Student: The target is a glutaredoxin, with this sequence: MELRIYTKTLSSCPQCDLTCREAAKLEGVDVQVFEGIDLPENAHLLEAFKSRPAPLLSAPIVTVHDDEGNEVDSWAGFIPAKIKALA

The starting antibody Fv reads: VH: QVQLVQSGAEVKKPGASVKLSCKASGFSFSVLYLSWVRQAPGQGLEWMGEIILIFGTTNYAQKFQGRVTITADTSTSTAYMELSSLRSEDTAVYYCARVLFFVTNKGGFKAVQGFYSWGQGTLVTVSS VL: DIQMTQSPSSLSASVGDKVTITCHASQGISNYLAWYQQKPGKAPKPLIYAASSLYSGVPSRFSGGGSGADYTLTISSLQPEDFATYYCQQSNSYPYTFGQGTKVEIK

Folding the sequences together gives this model.
Amino acid sequence: MELRIYTKTLSSCPQCDLTCREAAKLEGVDVQVFEGIDLPENAHLLEAFKSRPAPLLSAPIVTVHDDEGNEVDSWAGFIPAKIKALA
Amino acid sequence: QVQLVQSGAEVKKPGASVKLSCKASGFSFSVLYLSWVRQAPGQGLEWMGEIILIFGTTNYAQKFQGRVTITADTSTSTAYMELSSLRSEDTAVYYCARVLFFVTNKGGFKAVQGFYSWGQGTLVTVSS
Amino acid sequence: DIQMTQSPSSLSASVGDKVTITCHASQGISNYLAWYQQKPGKAPKPLIYAASSLYSGVPSRFSGGGSGADYTLTISSLQPEDFATYYCQQSNSYPYTFGQGTKVEIK
């Protein structure tokens, strides 16, 4: 299992902080932190998230990947129940 | 624009301590992975240590263990590096540098993007 | 500690020349390798991360290659603004270590 957390850099993001802190408690889960989803050089990535059939419109953006690299879940914002369920 | 702005030059005597600051400007200090790197005059770059705020960890190069302390104050978006028991060979420009993309797993951290942005540097001169 | 050795220590080249700088690690570093450009009195500027990936805004004449313990930085057509010292750096193992630098002088 791999958890990818995309945080924003240009403004305060309390939900990013809460998400990263909760994810840091997980054991046996690889966590990737990508800072700067709101930076201009990453506009194409942010637009891809916004353009999904179920759009992801706010930071943090979180994706979950199985051991084969397939995305098995995604959400926007701080949802502690979803993070804890990965334990 | 993300910028790291460092404190001004320092002149110190041997045996003193110095505390340098590195303020994040134009971005949130919510997730911090930051290193301190120094460069003696005419010499190469030397990594001193790091703070990874969201995991509550600091790591120091063994050469500086016991003399260096790296801290951060999230309310002011500022990181600090304190170096004690200064010697003339500590004369250098000290840089702070930030990592934006990293991977964590059991047993450590790897800075995938290396040092994405650097402060302007702070000269510390240690002379008797 | 992982020792990083750059070659050459310095070189002189003309505008338009292809320049290659090598970086040898004392053990494998699994592509956790970055390159920086530094001009006198300035902080290092990031060029390459993960051995071969360009940082945003870096001209395409810069490229990185290699794997294992041996890596290269290539400037395909040297420009006047490329006069600088270049450093490699590994982030595979603590302490993170830098090469000694390669000074590139324009003829």
């Amino acid at each position: 299992m791999e958890l990818r957390i995309y945080t924003k850099t240009l403004s305060s993001c309390p939900q990013c902080d809460l998400t990263c802190r909760e994810a840091a408690k997980l054991e046996g889960v690889d966590v990737q932190v990508f800072e700067g989803i709101d930076l201009p050089e990453n506009a194409h990535l942010l637009e891809a998230f916004k353009s999904r059939p179920a759009p992801l419109l706010s930071a943090p953006i979180v994706t979950v990947h199985d051991d084969e690299g397939n995305e098995v879940d995604s959400w926007a914002g701080f949802i502690p129940a979803k993070i804890k369920a990965l334990a | 624009q993300v910028q790291l702005v460092q404190s001004g030059a320092e002149v110190k005597k041997p045996g003193a301590s110095v505390k340098l600051s590195c303020k994040a400007s134009g971005f949130s200090f919510s997730v911090l992975y930051l290193s301190w790197v120094r460069q003696a005059p005419g010499q190469g770059l030397e990594w001193m240590g790091e703070i990874i705020l969201i995991f509550g960890t600091t790591n120091y190069a063994q050469k500086f263990q016991g003399r260096v302390t790296i801290t951060a104050d999230t309310s002011t978006s500022t990181a600090y590096m304190e170096l004690s028991s200064l010697r003339s060979e500590d004369t250098a420009v000290y840089y702070c540098a930030r990592v934006l993309f990293f991977v964590t797993n059991k047993g450590g951290f790897k800075a995938v993007q290396g040092f994405y942005s650097w402060g302007q540097g702070t000269l510390v001169t240690v002379s008797s | 500690d992982i020792q990083m050795t750059q070659s050459p220590s310095s070189l002189s080249a003309s505008v338009g020349d292809k320049v290659t700088i090598t970086c040898h690690a004392s053990q494998g570093i699994s592509n956790y390798l970055a390159w920086y450009q530094q001009k006198p009195g300035k902080a290092p500027k990031p060029l390459i991360y993960a051995a071969s990936s360009l940082y945003s805004g870096v001209p395409s004449r810069f490229s990185g290659g290699g794997s294992g313990a041996d890596y290269t930085l290539t400037i395909s057509s040297l420009q006047p603004e490329d006069f600088a010292t270049y450093y490699c750096q590994q982030s595979n193992s603590y302490p993170y270590t830098f090469g000694q630098g390669t000074k590139v002088e324009i003829k």

Which part of the target are we looking at?

Tutor: The site includes the strand running through Val31 to Glu35, a helix bearing Asp17, Cys20, Arg21 and Ala24, and loop residues Lys8 to Ser12, Leu39 and Glu41. I mark antibody residues VH or VL, numbered sequentially along each chain; unmarked residues are the target's. All the structures and binding effects here are inferred by computation, not observed in experiments. The starting design has no reliably modelled binding position.

Student: What happens with tyrosine in place of VH Phe101, in CDR-H3?

Tutor: The predicted effect is negative. Neither version settles into a definite position, so there are no contacts to explain why the added hydroxyl hurts. We keep the starting sequence as the working design.

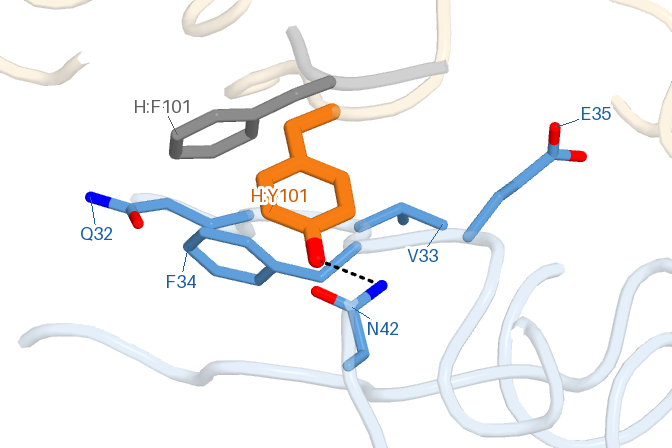
Tyrosine replacing VH Phe101 near Gln32, Val33 and Phe34, with the old side chain gray, the new one orange and target residues blue. Here and below, any dashes link polar atoms that lie close in one sampled model; the text counts only contacts that most of the models share.

Student: And tyrosine in place of VH Phe27, in CDR-H1, with lysine in place of VH Thr104, in CDR-H3?

Tutor: The predicted effect is strongly positive, and this becomes the working design. A defined complex appears, with VH Tyr27 resting against Thr9 and Leu10 and VH Lys104 forming a backbone hydrogen bond with the target's Val31. Since the changes arrive together, this design cannot divide the credit.

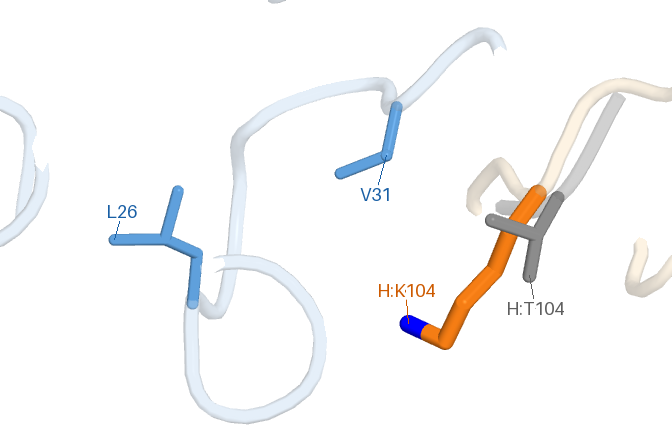
Lysine replacing VH Thr104, beside the target's Leu26 and Val31.

Student: What about glutamate in place of VH Tyr27?

Tutor: That has a negative predicted effect. The tyrosine lies against Thr9 and Leu10, whereas glutamate meets Ser11 and Ser12. A broad ring probably covers this loop better than a flexible, charged side chain does.

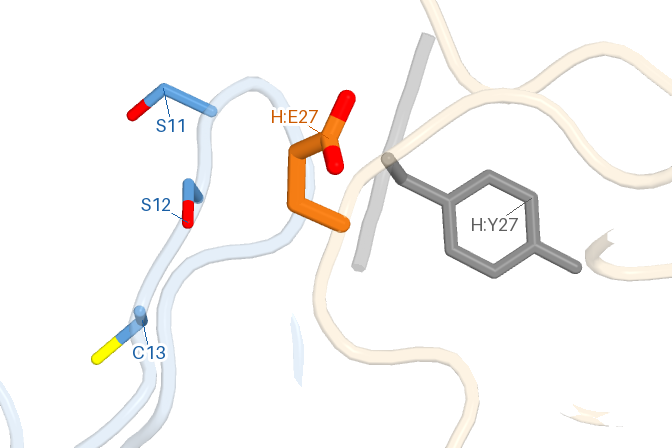
Glutamate replacing VH Tyr27 near Ser11, Ser12 and Cys13, with the old binder laid onto the new pose.

Student: Suppose we put isoleucine in place of VH Val31 and leucine in place of VH Phe102.

Tutor: The prediction is strongly negative. In the working design, VH Val31 of CDR-H1 touches Cys20 and Glu35, while VH Phe102 of CDR-H3 leans on Val33 and hydrogen-bonds with it, backbone to backbone. The new design has no dependable placement. Both changes preserve hydrophobicity, so shape may matter, but either could be responsible.

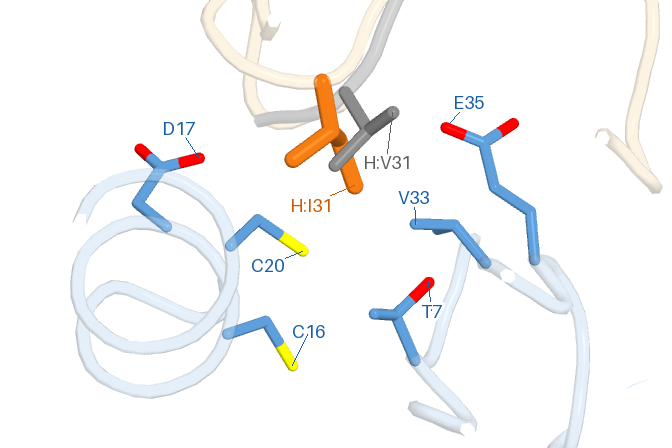
Isoleucine replacing VH Val31, among target residues including Asp17, Cys20, Val33 and Glu35.

Student: How does arginine in place of VH Ser28 fare?

Tutor: Its predicted effect is negative, by a large margin. Arginine keeps serine's backbone hydrogen bond with Thr9 and adds salt bridges to Asp17 and Glu35, a hydrogen bond to the Lys8 backbone, and contact with Thr9, Ser12 and Cys13. Meanwhile VH Ser30 loses touch with Asp17. The contacts alone don't explain so large a drop; perhaps fitting and desolvating a long charged group here costs more than it returns.

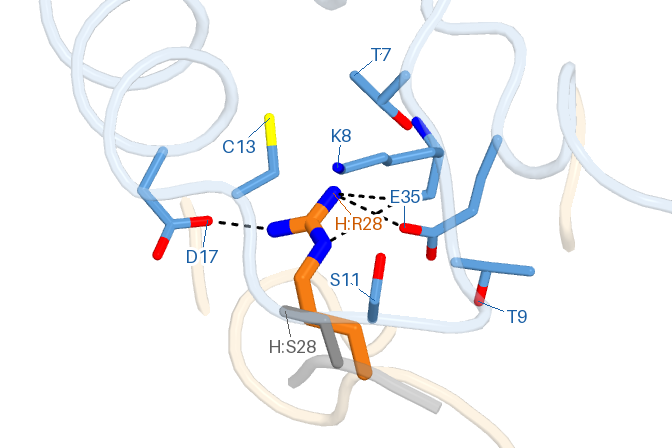
Arginine replacing VH Ser28, near Lys8, Thr9, Asp17 and Glu35.

Student: And arginine in place of VH Gly26?

Tutor: The predicted effect is neutral, so the working design stands. Glycine only grazes Thr9 and Leu10, and arginine makes no lasting contact, suggesting that this position lies at the rim of the interface.

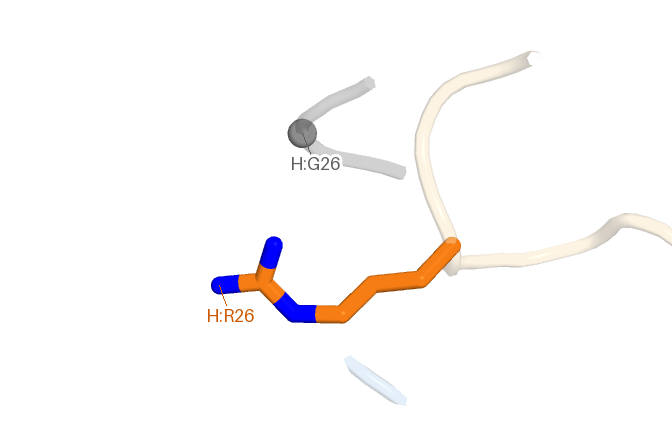
Arginine replacing VH Gly26, with the old binder laid onto the new pose and no target residue close enough to draw.

Student: What does leucine in place of VH Ile54, in CDR-H2, do?

Tutor: It has a positive predicted effect and joins the working design. Isoleucine meets Cys20 and Arg21 on the helix; leucine meets Cys20 and Ala24. Branching farther from the backbone may suit that small nonpolar patch. CDR-H1 adjusts too: VH Tyr27 reaches Ser12, and VH Ser28 gains contact and a hydrogen bond with Thr9, although VH Ser30 no longer rests on Asp17.

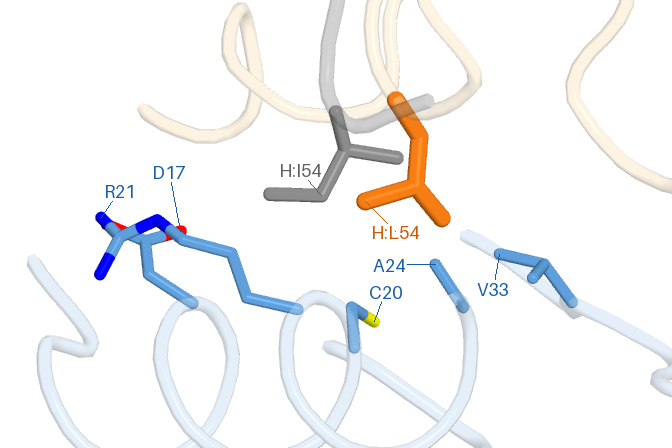
Leucine replacing VH Ile54, beside Cys20, Arg21 and Ala24.

Student: What about asparagine in place of VH Leu100, in CDR-H3?

Tutor: Here the predicted effect is negative. The backbone hydrogen bond with Glu35 survives, but leucine's snug contact with that residue goes, as does the contact between framework residue VH Val2 and Leu39. The polar amide probably fills this space less well.

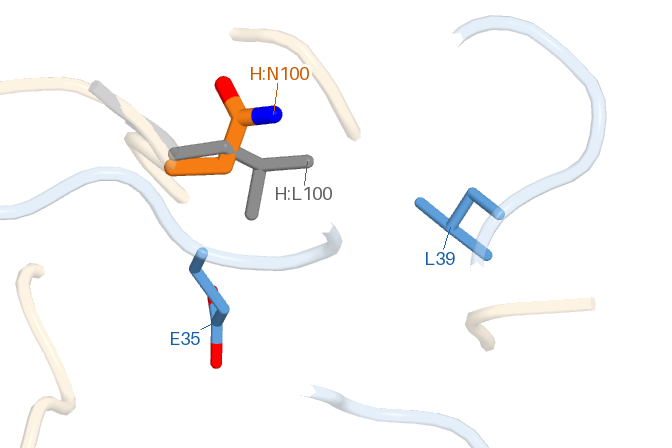
Asparagine replacing VH Leu100, near Glu35 and Leu39.

Student: Take leucine in place of VH Phe55, with isoleucine in place of VH Leu100.

Tutor: Together they have a large negative predicted effect. VH Phe55 normally covers Ala24 and VH Leu100 holds Glu35, but the altered antibody cannot be placed with confidence. Losing the ring on the helix or moving the branch beside the strand could each contribute.

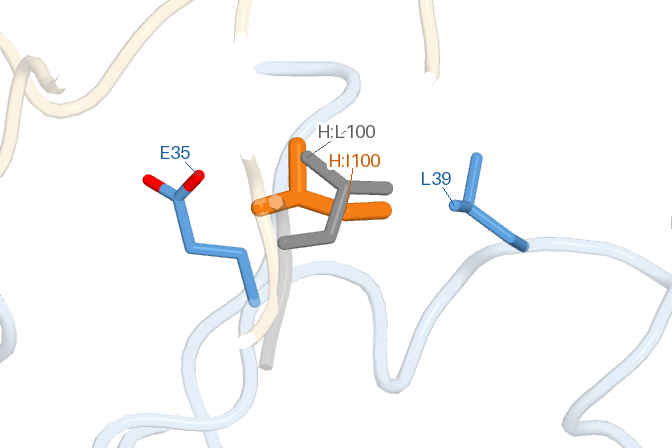
Isoleucine replacing VH Leu100, with Glu35 and Leu39 shown.

Student: And valine in place of VH Tyr27, again with isoleucine in place of VH Leu100?

Tutor: The predicted effect is sharply negative. Tyrosine spans Thr9 through Ser12 and makes a backbone hydrogen bond with Thr9, while valine merely brushes Thr9 and Glu35. Isoleucine retains only the backbone bond with Glu35. VH Val2 leaves Leu39, VH Ser28 trades Thr9 for a hydrogen bond to Asp17, and VH Phe101 picks up Val33. The hold on the loops appears to loosen, though neither change can be blamed alone.

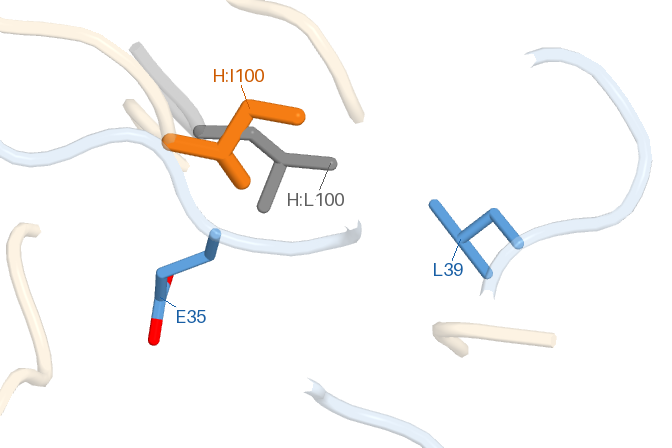
Isoleucine replacing VH Leu100 in the VH Val27 design, near Glu35 and Leu39.

Student: What if we put arginine in place of VH Leu100 and lysine in place of VH Asn105?

Tutor: The prediction turns heavily negative. The original residues touch Glu35 and Asp30 respectively, so positive charges might seem a natural match, yet no trustworthy complex emerges. A nearby acid evidently doesn't guarantee a useful salt bridge. Which change does the damage is unresolved.

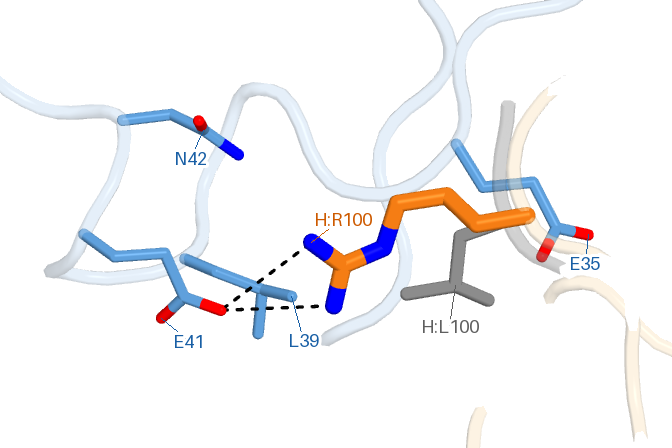
Arginine replacing VH Leu100, near Glu35, Leu39, Glu41 and Asn42.

Student: How about valine in place of VH Leu100 and alanine in place of VH Tyr116?

Tutor: This pair's predicted effect is strongly negative. Valine keeps both the backbone bond and the contact with Glu35, but alanine, at the end of CDR-H3, cannot supply tyrosine's hydrogen bond to Glu41. VH Val2 also loses Leu39, and VH Tyr27 loses Ser12 and its backbone bond with Thr9. Shortening both side chains may remove support for neighbouring contacts.

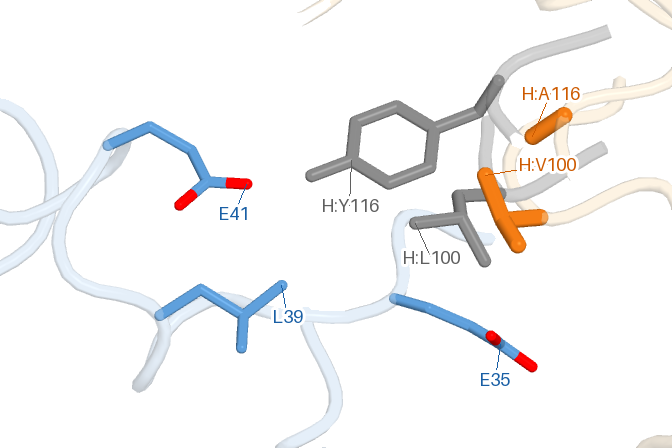
Valine replacing VH Leu100 and alanine replacing VH Tyr116, near Glu35, Leu39 and Glu41.

Student: What happens with threonine back in place of VH Lys104?

Tutor: The predicted effect is large and negative, and the defined complex disappears. This isolates the lysine as important to the working design. Its contact with the target's Val31 is through the backbone, so the side chain's role is unclear. Perhaps threonine, branched close to the main chain, favors a different loop shape.

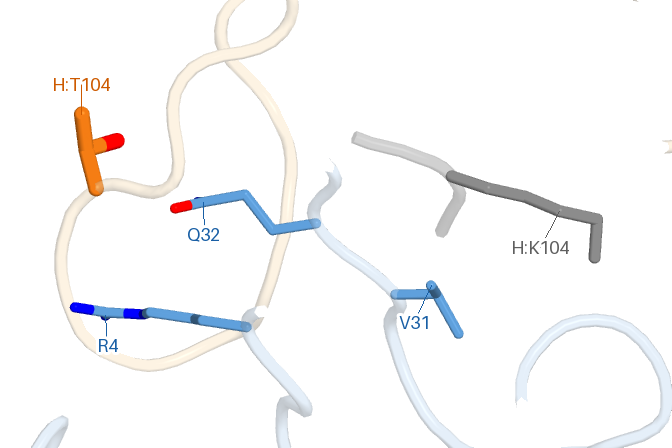
Threonine replacing VH Lys104 near the target's Arg4, Val31 and Gln32, with the variant laid onto the earlier design's pose.

Student: And isoleucine in place of VH Phe101?

Tutor: The predicted effect is positive, and we carry it into the working design. Both side chains lie against Gln32 and Phe34, so the contacts don't explain the gain. Isoleucine favors extended backbones and may suit this stretch alongside the target's strand better than a ring. Tyrosine's earlier result fits that idea, though it comes from a design with no settled position.

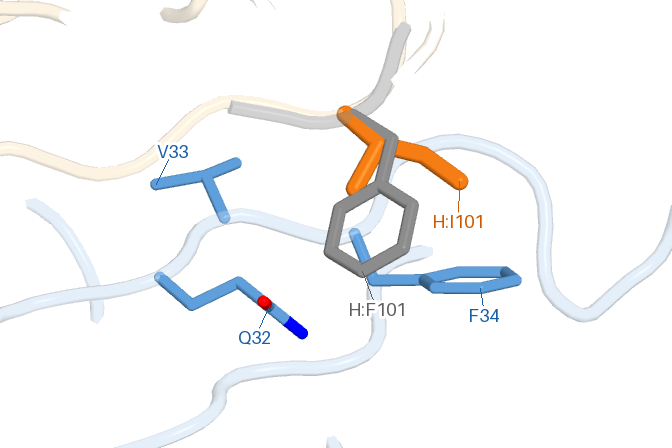
Isoleucine replacing VH Phe101, beside Gln32, Val33 and Phe34.

Student: What does phenylalanine in place of VH Leu100 give?

Tutor: A strongly negative predicted effect. The backbone bond and contact with Glu35 remain, but VH Val2 parts from Leu39 and VH Tyr116 no longer lies against Glu41. The ring may crowd its neighbours. Since smaller, polar asparagine also fares worse, leucine's particular shape seems to matter.

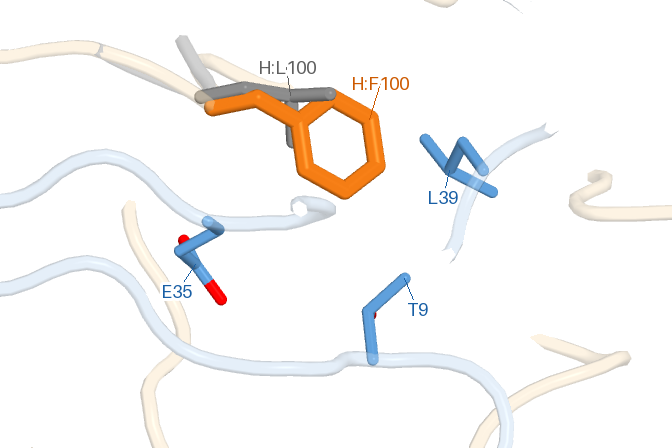
Phenylalanine replacing VH Leu100, near Thr9, Glu35 and Leu39.

Student: In CDR-L2, what about threonine in place of VL Ser56?

Tutor: The predicted effect is essentially nil. Both residues touch Glu41, and the extra methyl group brings no new partner. Serine stays.

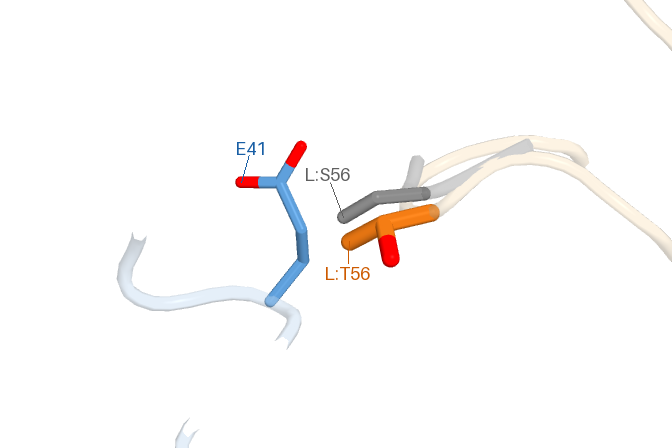
Threonine replacing VL Ser56, beside Glu41.

Student: And tryptophan in place of VH Val103, with tyrosine in place of VL Ser56?

Tutor: The predicted effect is about neutral, and neither is kept. Valine touches only Gln32, while tryptophan also spreads over Glu2, Arg4, Asp30 and the target's Val31. Tyrosine adds Pro40 to the contact with Glu41. Covering this largely polar surface may earn little, or the changes may offset each other.

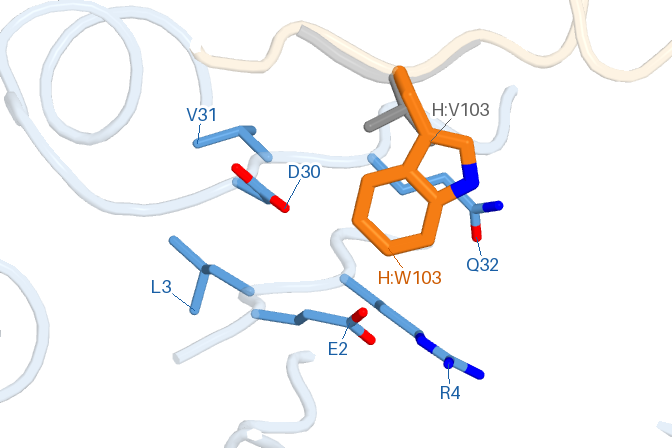
Tryptophan replacing VH Val103, near the target's Glu2, Arg4, Asp30, Val31 and Gln32.

Student: Which design comes out best overall?

Tutor: The one carrying VH Tyr27, VH Leu54, VH Ile101 and VH Lys104. It has a confidently modelled interface and is predicted to bind far better than the start. Its sequence is: VH: QVQLVQSGAEVKKPGASVKLSCKASGYSFSVLYLSWVRQAPGQGLEWMGEIILLFGTTNYAQKFQGRVTITADTSTSTAYMELSSLRSEDTAVYYCARVLIFVKNKGGFKAVQGFYSWGQGTLVTVSS VL: DIQMTQSPSSLSASVGDKVTITCHASQGISNYLAWYQQKPGKAPKPLIYAASSLYSGVPSRFSGGGSGADYTLTISSLQPEDFATYYCQQSNSYPYTFGQGTKVEIK

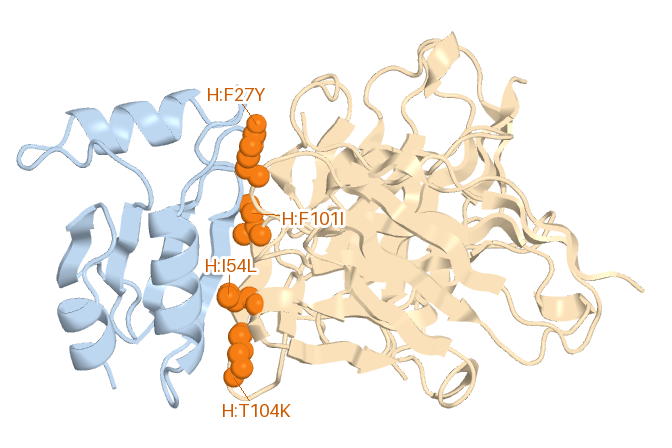
The whole final complex, with the target pale blue, the binder pale orange and side chains that differ from the start as orange spheres.

Student: So what does this target want from a binder?

Tutor: The predictions favor a CDR-H3 running along the target's strand, with backbone hydrogen bonds from VH Leu100, VH Phe102 and VH Lys104 to the target's Glu35, Val33 and Val31. Side chains still matter there: leucine at VH 100, isoleucine over phenylalanine at VH 101, and lysine over threonine at VH 104.

Around that core, they favor tyrosine at VH 27 across the Thr9 loop, a small serine at VH 28, and leucine at VH 54 against Cys20 and Ala24. VH Val31, VH Phe55, VH Phe102 and VH Tyr116 look worth keeping, though each is changed only as part of a pair. VH Arg98 forms a modelled salt bridge with Glu35, but its contribution is untested.

The predictions argue against replacing VH Leu100, giving up the ring at VH 27, or inserting long positive side chains just because acids lie nearby. Extra bulk at VH 26, VH 103 or VL 56 brings no predicted gain in these designs. Close fit along the strand, loop and helix appears to count for more than added contacts.